# Side-chain edits in a minibinder against mouse CD28

The target was the Ig-like V-type domain of mouse T-cell-specific surface glycoprotein CD28.

Target sequence: LLVVDSNEVSLSCRYSYNLLAKEFRASLYKGVNSDVEVCVGNGNFTYQPQFRSNAEFNCDGDFDNETVTFRLWNLHVNHTDIYFCKIEFMYPPPYLDNERSNGTIIHIKE

Starting binder sequence: QHSSSSSDENRRFLESLLRQLAEPKDKAEAQQKQGGGQDDEEDEEFIKQIETLIEIVEEELSQ

Co-folded model of the target and the binder:
Amino acid sequence: LLVVDSNEVSLSCRYSYNLLAKEFRASLYKGVNSDVEVCVGNGNFTYQPQFRSNAEFNCDGDFDNETVTFRLWNLHVNHTDIYFCKIEFMYPPPYLDNERSNGTIIHIKE
Amino acid sequence: QHSSSSSDENRRFLESLLRQLAEPKDKAEAQQKQGGGQDDEEDEEFIKQIETLIEIVEEELSQ
């Protein structure tokens, strides 16, 4: 649970560092059905990951050794919900993911 | 200043969110009651999270 008095929040998701993976993707979803894709970042072990949001959200992010951090801004009460993080290891095969973890409630106070 | 207009929009959002949470909660509870399978701990945490969000929303609506 994150209680937010401002219009900005950071949400961190831990992942197991996979030395064999060359490409991975981190995703943040909104809602109990995880049906709204908020933010997606693609990364490899090189520098400078790229994060993109859908048009309804403002997001950025950063990868650390075993943590991805999503930063969301311009938030309003309408963004109060439960959020889920997903990590996918894209390359090399086999494809691996951590299934949806326990969610994080973000409570935007006015 | 239009604070009452903004407050009305926030209330409508919270009421809609509360409605969205009812079905997933009932579904997860039915699966837990019927099952007893390997995923009981994950289902319990999911149900707890839904209950927590419901409580947050109800508290905001009670103001």

All structures and outcomes described here were computed, and none reflects a measured affinity.

## Step 1: F13Y

F13, in the binder's first helix, lay against target V77, N78 and T80. With F13Y, predicted affinity increased, and the variant became the incumbent. Y13 kept the N78 contact and hydrogen-bonded to target K30 and the backbone of N78 and T80. The added hydroxyl probably let the ring engage polar groups that phenylalanine could not.

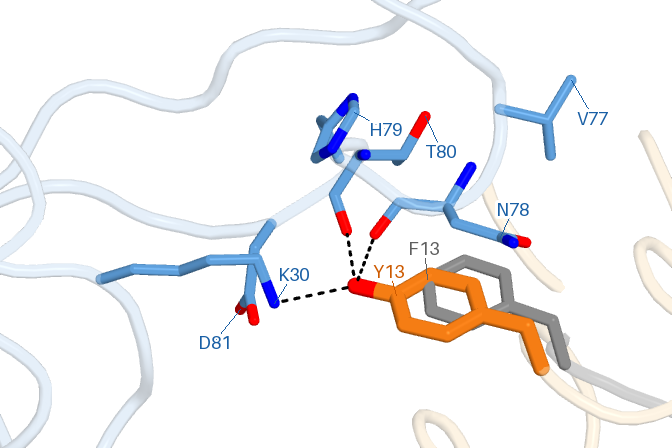
F13Y near target K30, N78 and T80, with the old side chain in gray, the new one in orange and target residues in blue. The close-ups each come from a single predicted structure, whose polar contacts are dashed; the text goes by what most predictions agree on, which may be fewer bonds.

## Step 2: Q49N

Q49, in the binder's second helix, touched target I82 and G103 and hydrogen-bonded to the G103 backbone. Shortening it to asparagine left predicted affinity essentially unchanged, so Q49 stayed. N49 touched I82 and bonded to the backbone of N102 and G103, suggesting that either amide served similarly.

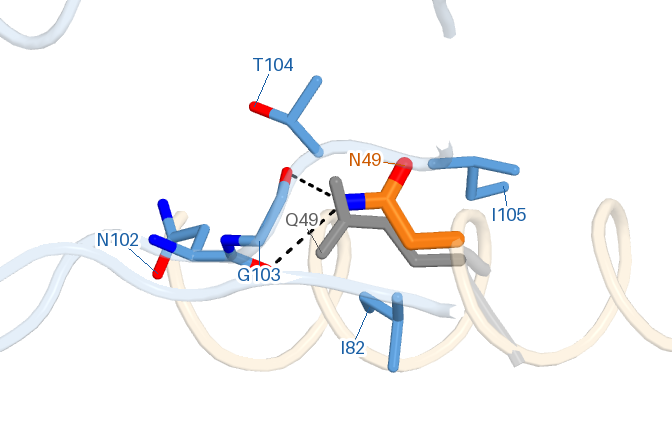
Q49N beside target I82, N102 and G103.

## Step 3: L21A

L21A trimmed a first-helix leucine that rested on target V32. The variant was predicted to bind more weakly and was dropped. A21 only grazed V32. Although Y13 gained a hydrogen bond to target D81, binder L14, F46 and E60 lost packing against V77, F84 and H107, respectively. The leucine may have helped seat both helices.

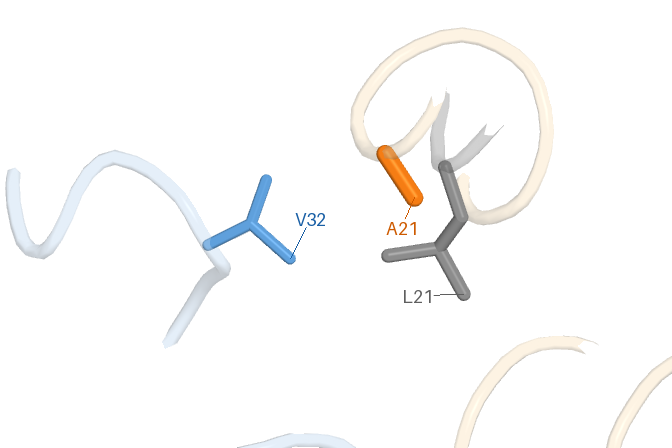
L21A beside target V32.

## Step 4: E9W + E60M

E9, in the first helix, brushed target N78, while E60, in the second, touched and hydrogen-bonded to H107. Together, E9W + E60M made little predicted difference, and neither was kept. W9 found no lasting partner, and M60 exchanged the hydrogen bond for packing against target T80 and H107. Elsewhere, Y13 gained a bond to D81, while L14 and F46 lost their V77 and F84 contacts. Gains and losses may have cancelled.

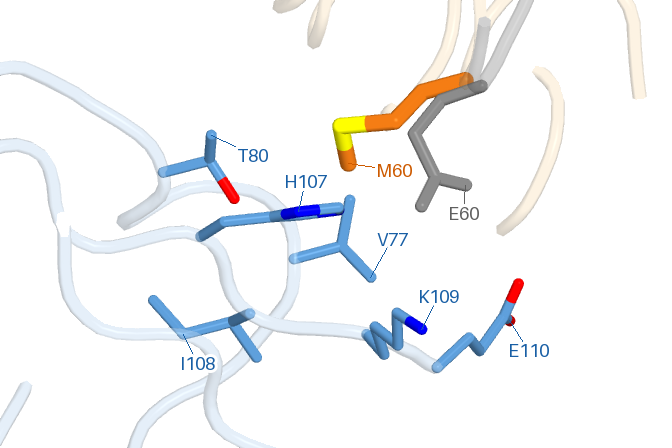
E60M near target T80 and H107.

## Step 5: N10D

N10, in the first helix, touched target V77 and hydrogen-bonded to E110. N10D was expected neither to help nor to hurt, and the incumbent stood. D10 kept the V77 contact but put a negative charge near E110. That this cost so little suggested the original bond was dispensable.

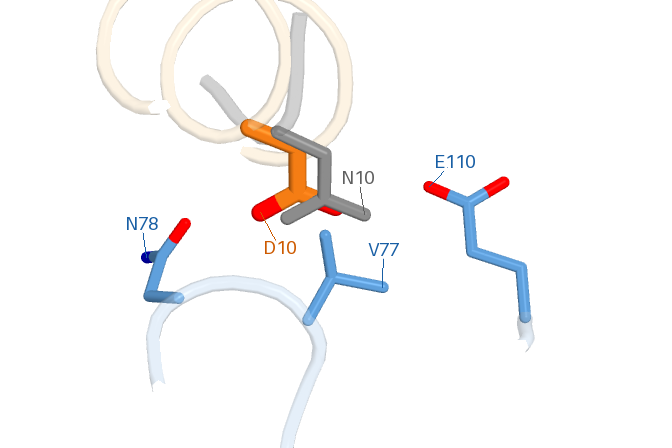
N10D near target V77 and E110.

## Step 6: E42R + Q49L

Both edits fell in the second helix, where E42 had no consistent target partner and Q49 met I82 and G103. The double variant was predicted to bind more tightly and became the incumbent. R42 formed a salt bridge with target E99 and hydrogen bonds to N102 and the R100 backbone. L49 gave up the backbone bond and lay against target G103 and I105, while binder E45 and I56 lost packing with N102 and L1. Charge pairing, nonpolar burial or both could have accounted for the gain.

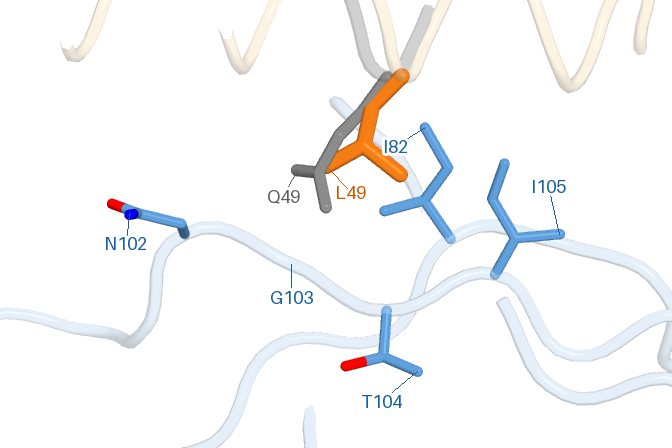
Q49L beside target I82, G103 and I105.

## Step 7: Y13F + L49K

This pair removed the hydroxyl from Y13, which bonded to target K30, N78 and T80, and placed a charge at position 49, where leucine covered G103 and I105. Predicted affinity decreased sharply, and both edits were discarded. F13 touched N78 and T80 without hydrogen bonds, and K49 bonded to the G103 backbone but lost I105. Binder L14 also lost V77, and R42 its bond to R100. Step 1 suggested a cost for removing the hydroxyl, and lysine probably suited the nonpolar patch poorly, but their shares were not separated.

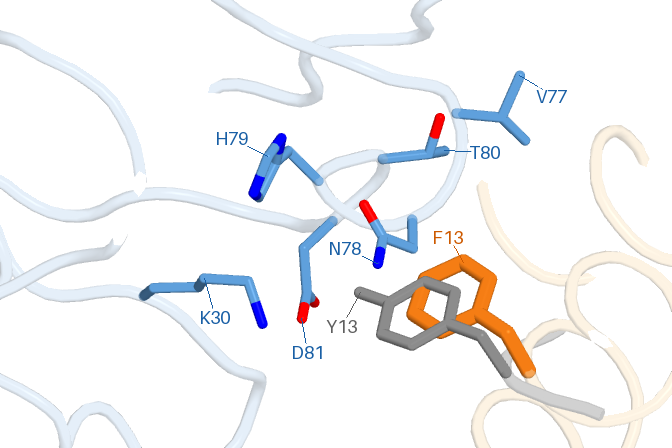
Y13F near target K30, N78 and T80.

## Step 8: N10D

N10D was applied to the newer incumbent, in which N10 touched only target V77. Predicted affinity again held level, and N10 was retained. D10 made the same contact, which apparently did not depend on the amide.

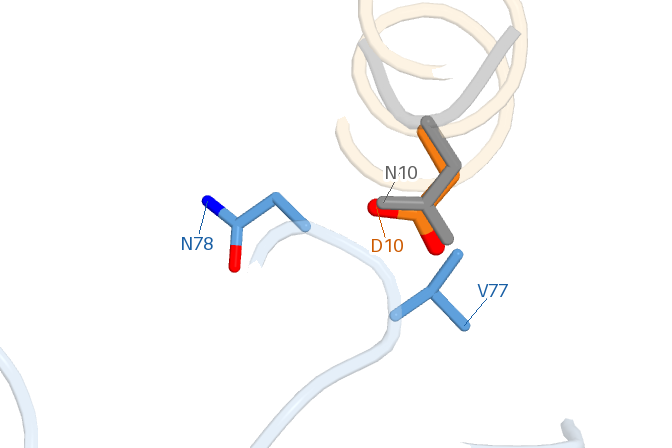
N10D near target V77 and N78.

## Step 9: L53I

L53, in the second helix, sat against target D81, I82 and I105. Its isomer isoleucine was predicted to bind about as well and was not adopted. I53 reached the same residues, so the site seemed to tolerate different branching at equal size.

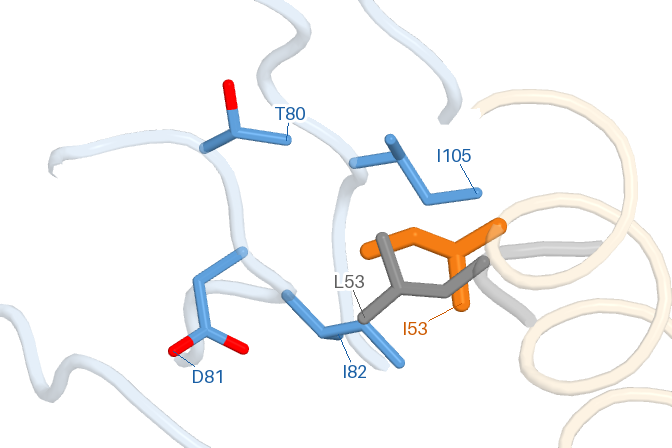
L53I among target D81, I82 and I105.

## Step 10: I50L

I50, also in the second helix, made only glancing contact with target V32 and I82. I50L had no clear predicted effect, leaving the incumbent in place. L50 was equally peripheral, which probably explained the indifference.

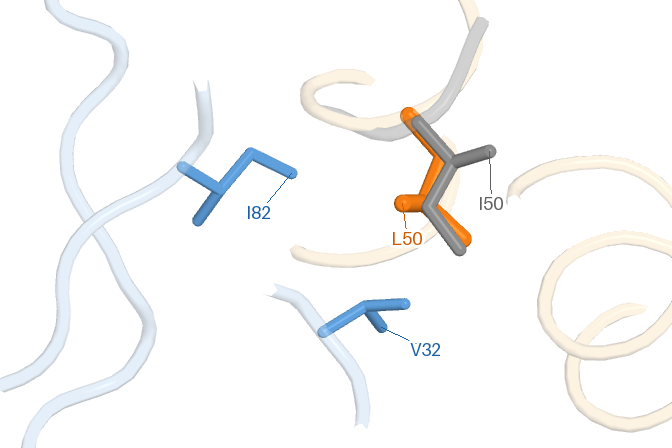
I50L near target V32 and I82.

## Step 11: Q20R + R42E

Q20, in the first helix, skimmed target V32, while R42 engaged E99, R100 and N102. Predicted affinity scarcely moved with Q20R + R42E, and the pair was set aside. R20 lightly touched V32 and D81, E42 lost the arginine's interactions, and binder L17 gained contact with T80. This pointed to Q49L as the main contributor in step 6, although R20 could have masked a loss.

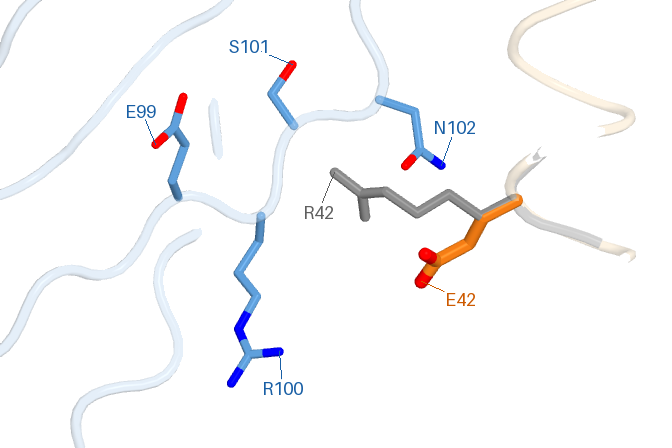
R42E near target E99, R100 and N102.

## Step 12: F46V

F46, in the second helix, contacted target V32 and F84. Replacing it with the smaller valine was predicted to be neutral, and F46 remained. V46 only just reached F84 and N102, binder L21 lost V32, and R42 gained a hydrogen bond to the target's S101 backbone. The aromatic contact appeared unnecessary, unless the new bond compensated.

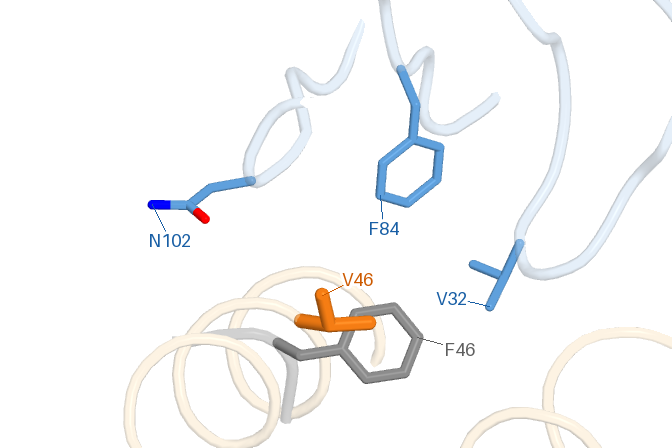
F46V near target V32, F84 and N102.

## Step 13: I56E

I56E introduced an acid where a second-helix isoleucine leaned on target H107. It was expected to hurt severely and was rejected. The complex could not be modelled reliably, so no new contacts could be assigned. Burying a carboxylate in place of a nonpolar side chain was a plausible cause.

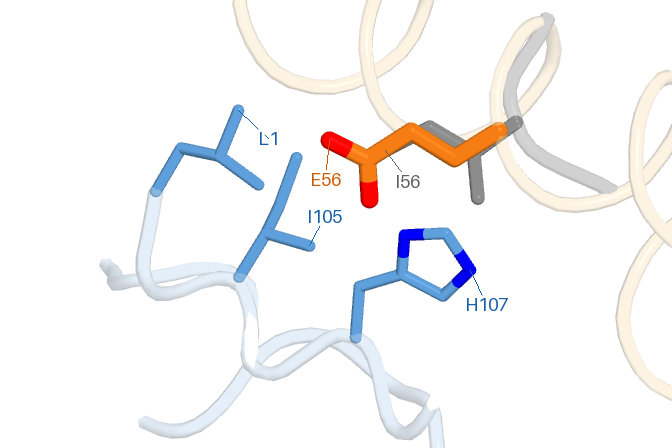
I56E laid onto the incumbent's pose, near target L1, I105 and H107.

## Step 14: L53F

L53F enlarged the binder side chain facing target D81, I82 and I105. Predicted affinity decreased, so leucine stayed. F53 kept those partners and added T80, and binder I56 gained L1 and I105, but L14 lost V77. The ring may have been too bulky to let the helices sit as before, despite the added contacts.

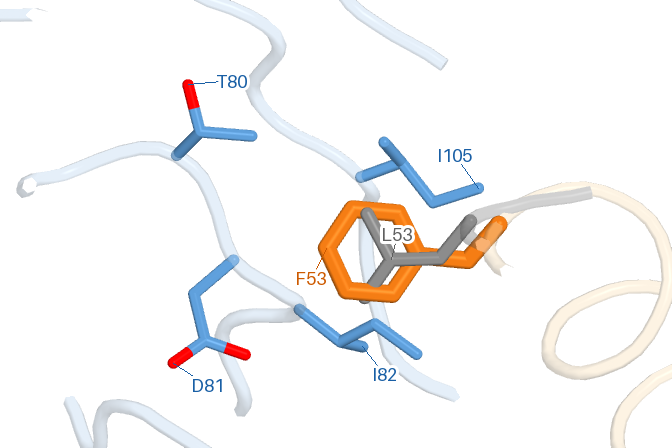
L53F among target T80, D81, I82 and I105.

## Step 15: L53K

L53K put a positive charge at the same site, against target D81, I82 and I105. This variant was predicted to bind far more weakly and was not kept. No dependable binding arrangement emerged. Despite the nearby acid D81, lysine probably could not repay the cost of shedding water beside the two isoleucines.

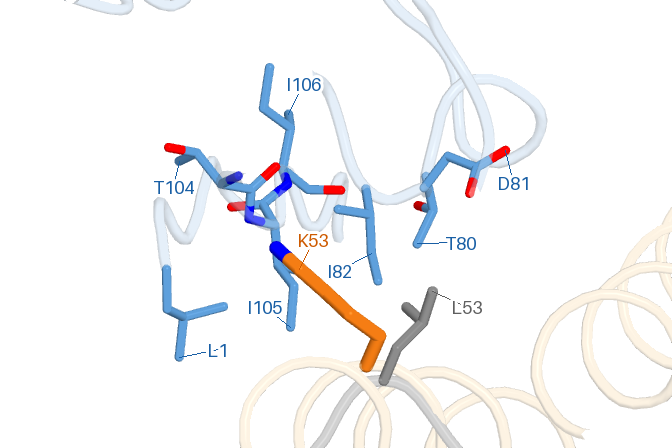
L53K laid onto the incumbent's pose, near target D81, I82 and I105.

## Step 16: L49Y

Binder L49 covered target G103 and I105. Changing it to tyrosine was expected to hurt, and the incumbent was retained. Y49 touched I82, N102 and G103 but missed I105. A large, rigid ring apparently fitted this patch less well than leucine.

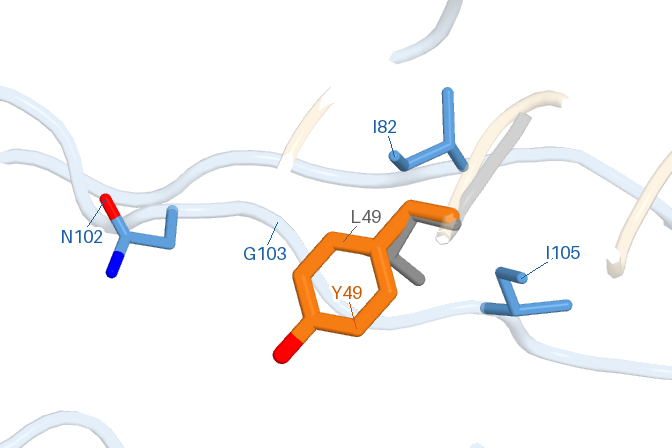
L49Y beside target I82, N102, G103 and I105.

## Step 17: P24M

P24, in the first helix, rested against target V32. With P24M, predicted affinity increased, and the edit was kept. M24 also touched V32, while binder L21 lost that contact. The contacts alone did not explain the gain; flexible methionine may have fitted V32 better, or removing proline may have favored the helix.

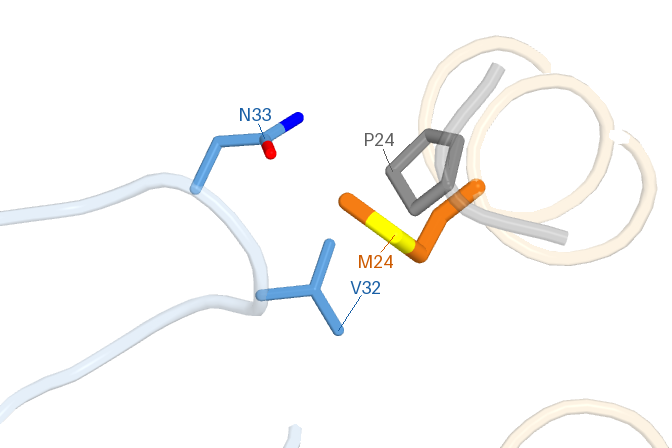
P24M beside target V32 and N33.

## Final design

The best design carried F13Y + P24M + E42R + Q49L. It had a confidently modelled interface and was predicted to bind much more tightly than the starting binder.

Final binder sequence: QHSSSSSDENRRYLESLLRQLAEMKDKAEAQQKQGGGQDDERDEEFIKLIETLIEIVEEELSQ

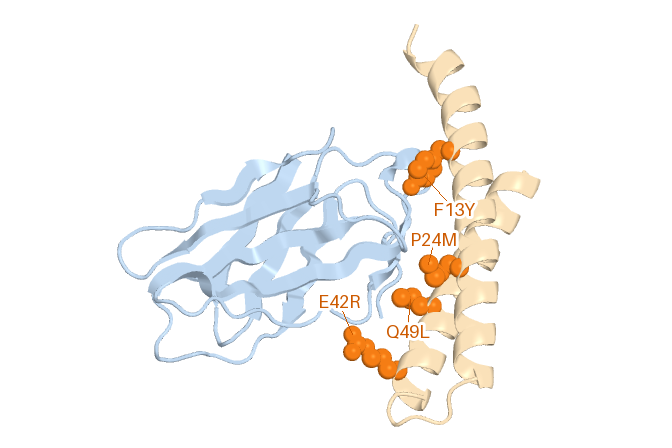
The final complex, with the target in pale blue, the binder in pale orange and side chains that differ from the start as orange spheres.

## What the predictions favor against CD28

The predictions favored medium-sized aliphatic side chains along the second helix, facing target I82, G103, I105 and H107: leucine at binder position 49, leucine or isoleucine at 53, and isoleucine at 56. Charges at 53 and 56 were strongly disfavored, and lysine at 49 was suspect, though tested only in a pair. Aromatic rings at 49 and 53 also lowered predicted affinity.

In the first helix, the predictions favored tyrosine at 13, bonding to target K30 and the N78 and T80 backbone. Near target V32, they favored methionine over proline at 24 and leucine over alanine at 21, even though L21 no longer contacted V32 in the final model.

Binder positions 10, 46 and 50 tolerated the substitutions tried, as did 9, 20 and 60 in paired edits. R42 bonded to target R100 and N102 in the final model, but its own benefit was not established.